# Mutating a minibinder against Imm1

The target is the immunity protein Imm1 from an unclassified Streptomyces: MSGQHDRNCAVVYSLDRPTMPSGYRDHELAVGVDRVAQVGALTLALDDGYVSKGSIDRGIGEYMLLGHVREFMPGSEIPIELVRQAVKEFLGNGGEIPTCIEWQEEEF

The starting design is a 73-residue minibinder: MRFLVSRTPSGKLRIRAKLEDDGTIIAKVSYINDPNSYIEVPLDKIEEYNLSEEMKRELREHKLYVKKVFGLQ

Backbone model:
């Protein structure tokens, strides 16, 4: 039931994208991975917020990032191989939205 | 638009943080079991709010985490 050691999250930045005048990056790709269930989830913040669109629904995704639980909306989990593919595309395309998966607007 | 939905390490608070274009971070803070009853706290102004010291301590820690996640350089 708990997602402590099975569900982990990392944040990925593209070095090809600029820093905002405020000092923050203008983007982020958050990558959740559950090695036991072999699924994961992604959020992509560019000018808008996107989250992966999947058919796997285990409710709110709870992934650990730096000692804090990061939440991924229900219906965002996809097979782990697609997570890996999307990350590779993101890094290889200069931080543009990956085309190998479906995306939906992130609820806030 | 950049935002982050997370929980503090204590597990007691759910925080929806939004990064504005000017670098301001506004957090909607609620208890995990009462998500619709929240307060809005600009993370640069935690000390100006009449909050318990315990809650201020959690918010100060969360502010550092959120700034790191949003990629402050």

The binder's first strand pairs with the target strand that carries V69 and E71, and its sheet meets the target's tail, E106 to F108. The binder's helix lies against target L65, L66 and H68, then leads into a terminal loop beside target G23, Y24 and R25.

All structures and outcomes here are computed by a structural model, so they are plausible but unmeasured. Each variant is made from the running best and compared with it.

## The paired strand and the helix end

For the binder carrying V to T at position 5, the predicted association with the target is favored over the starting design. Both residues, in the first strand, make a backbone hydrogen bond with target E71 and pack against it. Threonine keeps valine's branched shape and adds a hydroxyl, which may suit a charged neighbor. The contacts do not explain the gain, however, and binder L4 even loses target R70 while binder H62 loses its hydrogen bond to target H68. T5 is carried forward.

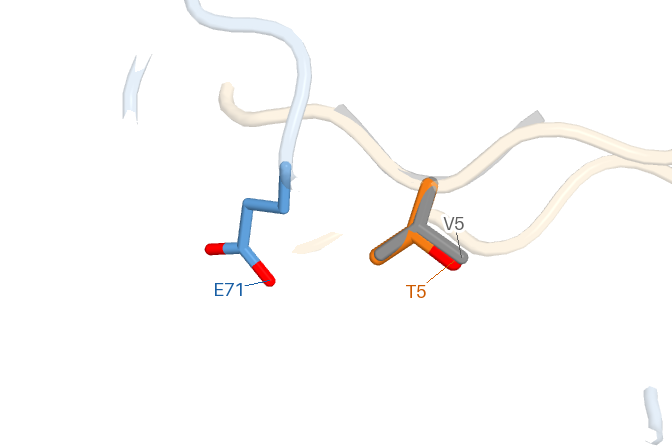
V to T at position 5 beside target E71, with the old side chain in gray, the new one in orange and the target in blue. The close-ups each come from a single predicted structure, whose polar contacts are dashed; the discussion ignores those that don't recur across predictions.

For the variant with V to Y at position 69, the interface is predicted to bind worse. This helix valine touches target L65 and hydrogen-bonds through its backbone to target Y13. Tyrosine loses that bond, although it reaches target V11 and hydrogen-bonds to target E28 and R70. Fitting the larger ring may cost more than the new contacts return, and the binder keeps valine.

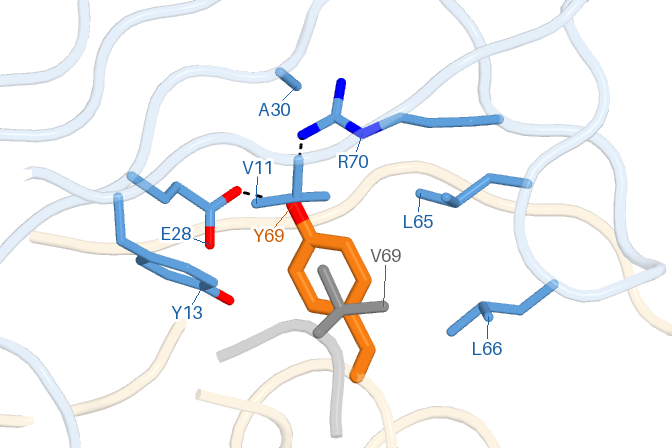
V to Y at position 69, among target residues including V11, Y13, E28, L65 and R70.

## The sheet face and the helix flank

Should the binder carry I to V at position 25, its affinity for the target is expected to fall. From the third strand, isoleucine reaches target Y24. Valine, a carbon shorter, makes no lasting contact, and binder K67 also leaves that ring. The extra reach probably helps cover the target tyrosine, and I25 stays.

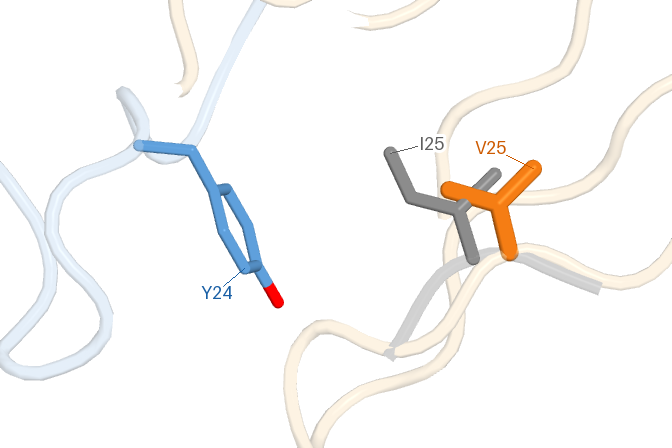
I to V at position 25, with target Y24.

With R to K at position 16, the variant's modelled binding outperforms the running best. Arginine in the second strand rests on target F108 and hydrogen-bonds to the backbone of target E107 and F108. Lysine keeps only the packing, while binder L4 regains target R70 and binder H62 regains its hydrogen bond to target H68. A smaller cation may let the binder settle better while still complementing the acidic tail. K16 is carried forward.

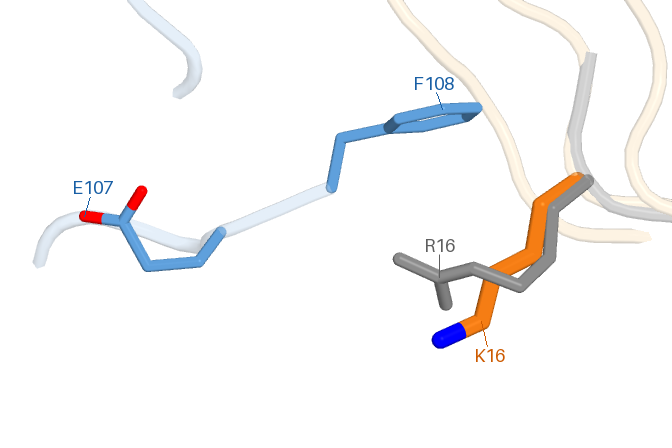
R to K at position 16, with target E107 and F108.

K to N at position 68 is worth a look, because it impairs predicted binding. The helix lysine lies against target L66, and its backbone hydrogen-bonds to target Y13. Asparagine only grazes that leucine and loses the bond. Lysine's long carbon stem likely supplies a nonpolar surface that a short amide cannot, and K68 stays.

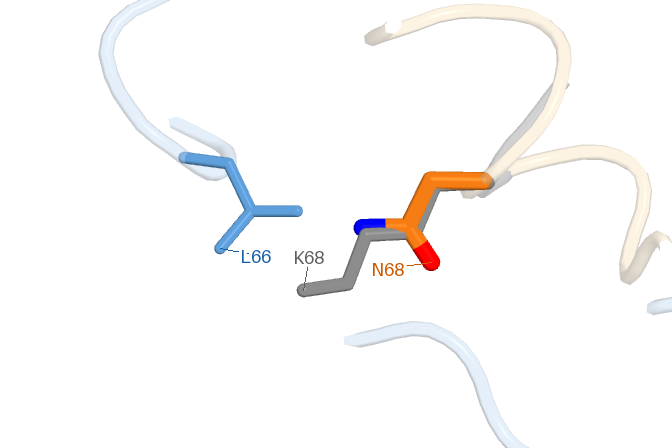
K to N at position 68, with target L66.

## The binder's two ends

For the binder carrying F to R at position 3, the computed association is disfavored relative to the running best. Phenylalanine, at the start of the first strand, lies across target E106, E107 and F108. Arginine forms a salt bridge with E106 but gives up E107, and binder M1 and K28 come away from target F108. Despite its acidity, the tail seems to prefer a broad ring here to a charge partner. F3 is retained.

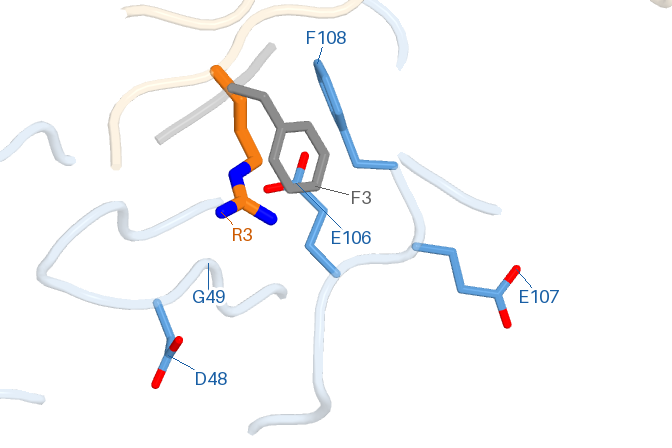
F to R at position 3, with target D48, G49, E106, E107 and F108.

For the variant with Q to D at position 73, the interface is modelled to bind worse. The binder's terminal glutamine makes a backbone hydrogen bond with target G23 and leans on target R25. Aspartate holds no stable contact, binder L19 loses target Y24, and the backbone bond of binder M1 moves from target D47 to L46. The shorter, charged residue may unseat the chain end, even with a target arginine nearby. Q73 stays.

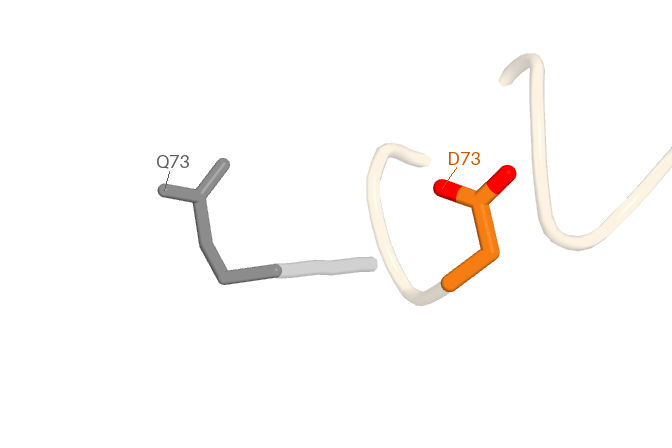
Q to D at position 73, with the old binder laid onto the new pose and no target residue close enough to draw.

## The helix face and the neighboring loops

Should the binder carry Y to F at position 65, its affinity is predicted to rise. Either ring packs from the helix against target L65, L66 and H68, so removing the hydroxyl plausibly gives a better match to this largely nonpolar patch. Elsewhere, binder R7 gains packing on target E62 and a backbone hydrogen bond to target H68, while binder L4 loses target R70. F65 is carried forward.

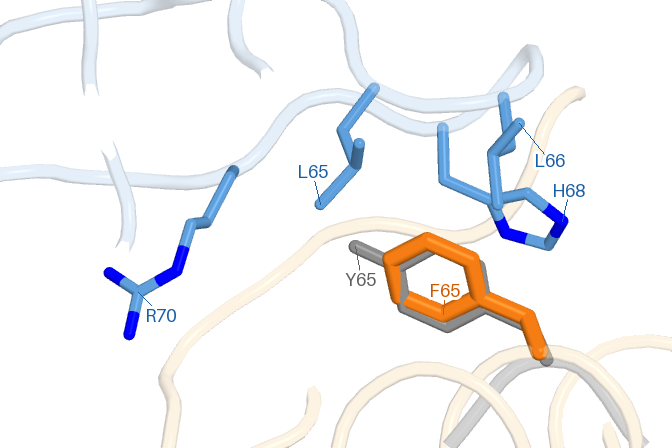
Y to F at position 65, with target L65, L66, H68 and R70.

With F to L at position 70, the variant's predicted binding underperforms the running best. Leucine at the helix end still touches target Y24, as phenylalanine does. However, binder K67 loses that tyrosine and binder Q73 loses its backbone bond to target G23. A flat aromatic face may seat this target loop better than a branched chain does, and F70 stays.

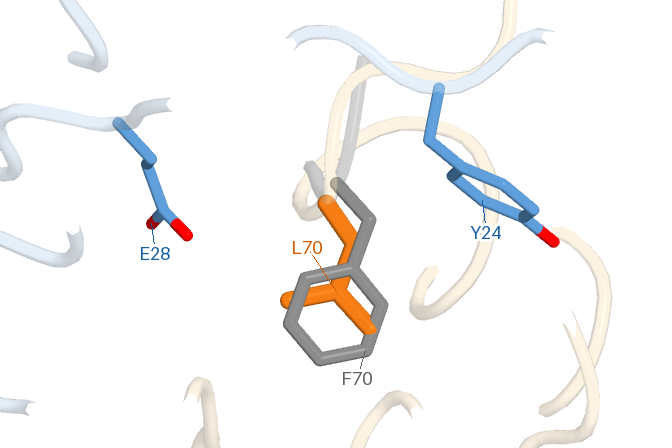
F to L at position 70, with target Y24 and E28.

The pairing of P to N at position 9 with K to Q at position 28 is worth a look, because it improves predicted binding. In the loop after the first strand, proline simply rests on target H68. Asparagine hydrogen-bonds to the backbone of target G67 and, through its own backbone, to H68. In the third strand, glutamine touches target F108 as lysine does, and elsewhere binder L4 recovers target R70. The new loop bonds are a plausible cause, but neither mutation is tested alone. N9 and Q28 are carried forward together.

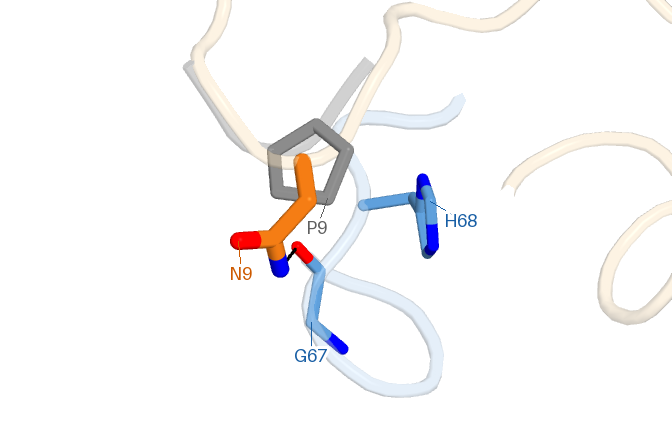
P to N at position 9, with target G67 and H68.

For the binder carrying F to E at position 65 and L to E at position 72, the modelled association is strongly disfavored relative to the running best. Binder E65 keeps target H68 but loses L65 and L66, and binder E72, in the terminal loop, keeps target Y24 but loses G23. Hydrogen bonds from binder N9 and H62 also disappear. Charged groups probably suit these packing sites poorly, though the cost cannot be divided between them. Neither mutation is kept.

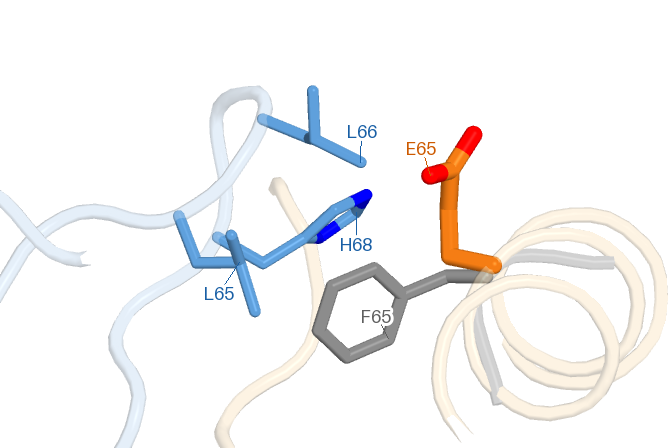
F to E at position 65, with target L65, L66 and H68.

For the variant with F to Y at position 65, the interface is predicted to bind far worse. The restored tyrosine still contacts target L66 and H68, but it trades packing on target L65 for a hydrogen bond to that residue's backbone. Binder N9 also loses its bond to target G67. The direction agrees with the earlier comparison of these rings, and the larger gap may reflect the presence of N9 and Q28. F65 stays.

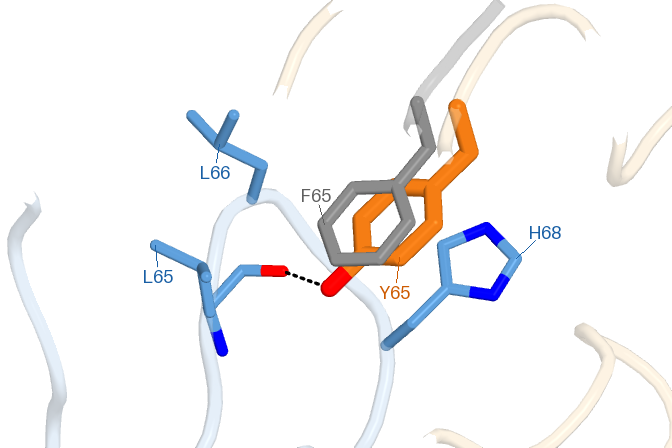
F to Y at position 65, with target L65, L66 and H68.

## The target's tail and its tyrosine loops

Should the binder carry F to P at position 3, its computed affinity falls. Where phenylalanine spans target E106 to F108, proline reaches only E106, and binder N9 loses its hydrogen bonds to target G67 and H68. As with arginine, poorer coverage of the tail is a likely cause, and proline may also distort the strand. F3 is retained.

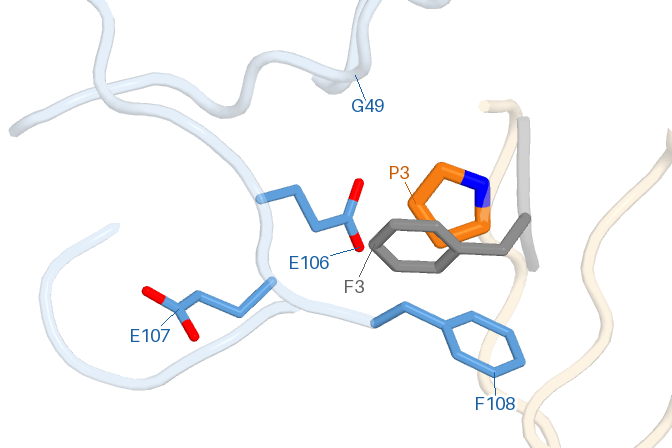
F to P at position 3, with target G49, E106, E107 and F108.

With L to M at position 72, the variant's expected binding underperforms the running best. Leucine sits against target G23 and Y24, whereas methionine finds no consistent partner. Nonpolar character alone appears insufficient in this loop, where a branched, less flexible side chain may stay seated more easily. L72 stays.

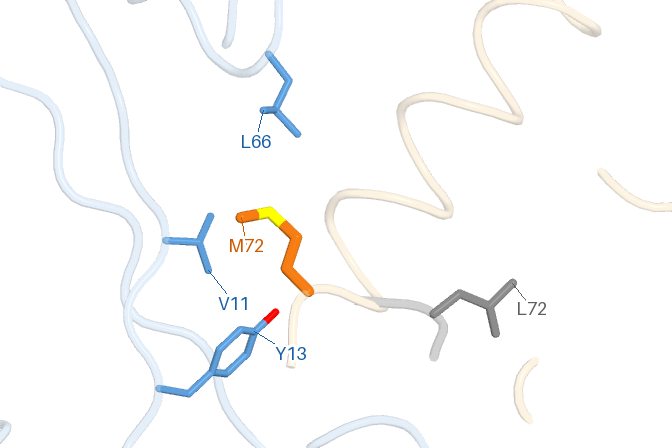
L to M at position 72, with the old binder laid onto the new pose and target V11, Y13 and L66 drawn.

V to W at position 69 is worth a look, because it greatly impairs predicted binding. Tryptophan keeps valine's backbone bond to target Y13 and adds packing on target V11, L65, H68 and R70. Meanwhile, binder R2 loses its salt bridge to target E28, binder F65 loses target L65, and binder N9 loses its backbone bond to target H68. Together with the tyrosine variant, this suggests that bulk here displaces more useful interactions. The binder keeps valine.

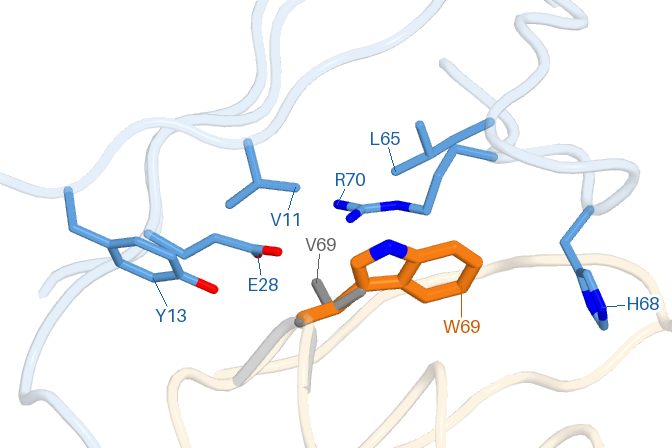
V to W at position 69, with target V11, Y13, E28, L65, H68 and R70.

## Around the target's glutamates

For the binder carrying R to Q at position 7, the predicted association is strongly disfavored relative to the running best. This first-strand arginine forms salt bridges with target E62 and E71, while its backbone bonds to target H68 and V69. Glutamine keeps none of this and instead sits against target V11, with backbone bonds to target R25 and E28. The change of partners suggests that the charge pairing helps hold the strand in place. R7 stays.

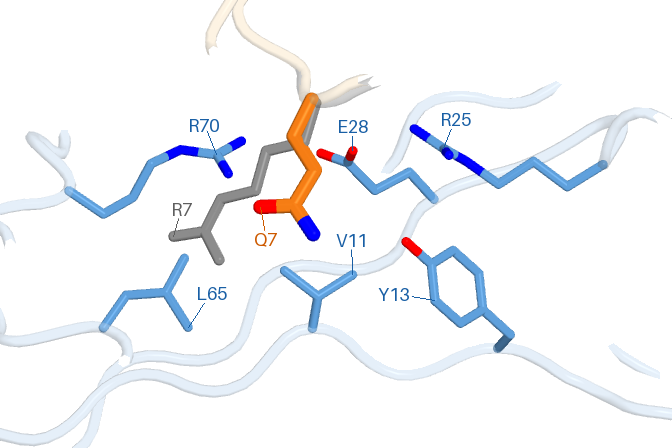
R to Q at position 7, with the old binder laid onto the new pose near target residues including V11, R25 and E28.

For the variant with L to A at position 4 and R to F at position 14, the interface is computed to bind far worse. In the running best, binder L4 packs against target R70, and binder R14 reaches from the second strand to form a salt bridge with target E71. The variant cannot be placed reliably on the target, so its contacts are unknown. Lost packing, lost charge or both could be responsible, and neither mutation is kept.

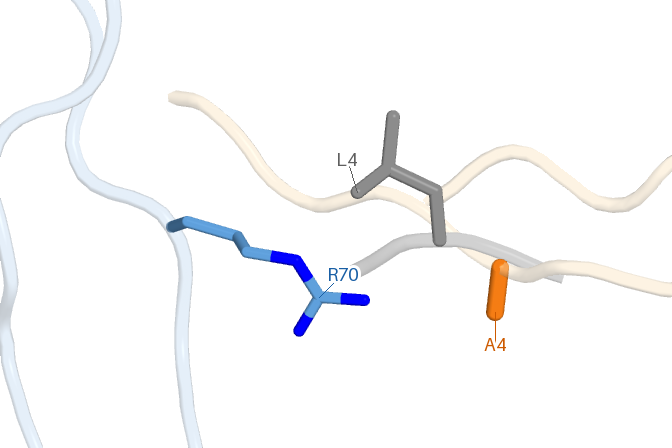
L to A at position 4, with the variant laid onto the earlier design's pose beside target R70.

Should the binder carry F to H at position 3 and E to R at position 61, its affinity is expected to fall. Histidine touches target E106 and F108 and hydrogen-bonds to E106, but it misses E107, like the other replacements here. In the helix, arginine loses glutamate's hydrogen bond to target H68 and finds no steady substitute. Binder N9 also loses its bond to that histidine, and binder Q28 leaves target F108. Either mutation may carry the cost, and both are dropped.

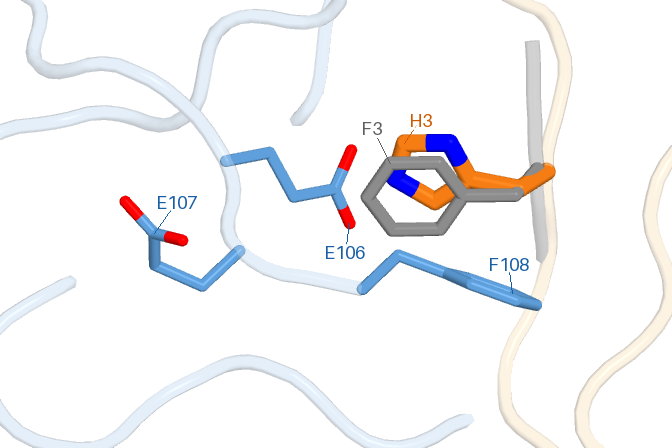
F to H at position 3, with target E106, E107 and F108.

With F to E at position 70, the variant's modelled binding falls far short of the running best. Glutamate keeps contact with target Y24 and gains a hydrogen bond to target Y13, but it brings a negative charge close to target E28. The backbone bonds from binder M1 to target D47 and from binder T5 to target E71 are lost. Repulsion probably compounds the loss of the ring already seen with leucine. F70 stays.

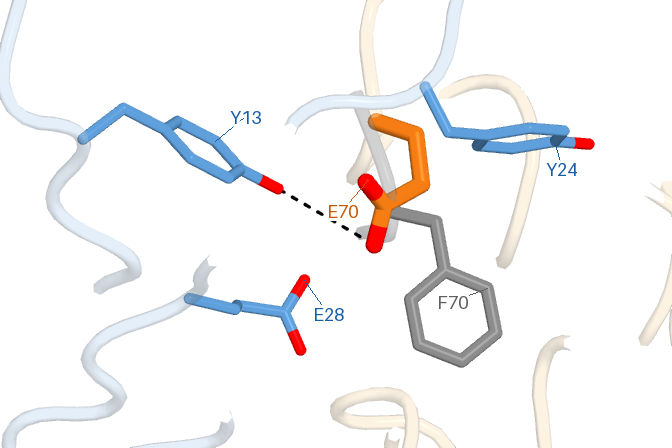
F to E at position 70, with the old binder laid onto the new pose and target Y13, Y24 and E28 drawn.

## The whole interface

The best design overall is: MRFLTSRTNSGKLRIKAKLEDDGTIIAQVSYINDPNSYIEVPLDKIEEYNLSEEMKRELREHKLFVKKVFGLQ

It carries V to T at position 5, P to N at position 9, R to K at position 16, K to Q at position 28 and Y to F at position 65. Its predicted binding is far better than that of the starting design, and its interface is modelled with confidence.

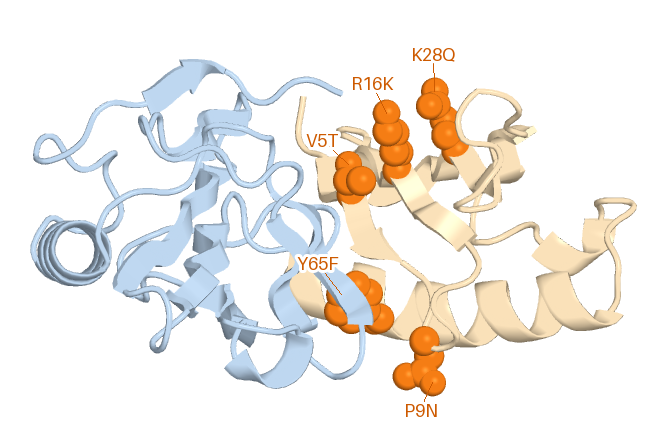
The whole final complex, with the target in pale blue, the binder in pale orange and the side chains that differ from the start as orange spheres.

Along the target's strand, the predictions favor backbone pairing supported by positive charge, with binder R7 meeting target E62 and E71. Threonine is preferred to valine at binder position 5. Binder L4 and R14 are best kept, and N9 with Q28 is favored, though each of these pairs is tested only as a unit.

At the target's tail, the predictions favor phenylalanine at binder position 3 and lysine over arginine at 16. Against target L65 and L66, they favor a ring without a hydroxyl at binder position 65, a long side chain at 68 and a small one at 69. The target's Y24 loop is best served by binder I25, aromatic F70, branched L72 and neutral Q73.

The predictions disfavor large rings at binder position 69, acidic residues on the packing face of the helix or in the terminal loop, and removal of the charge at position 7. A new hydrogen bond or salt bridge is no assurance of better predicted binding when it comes at the expense of existing packing.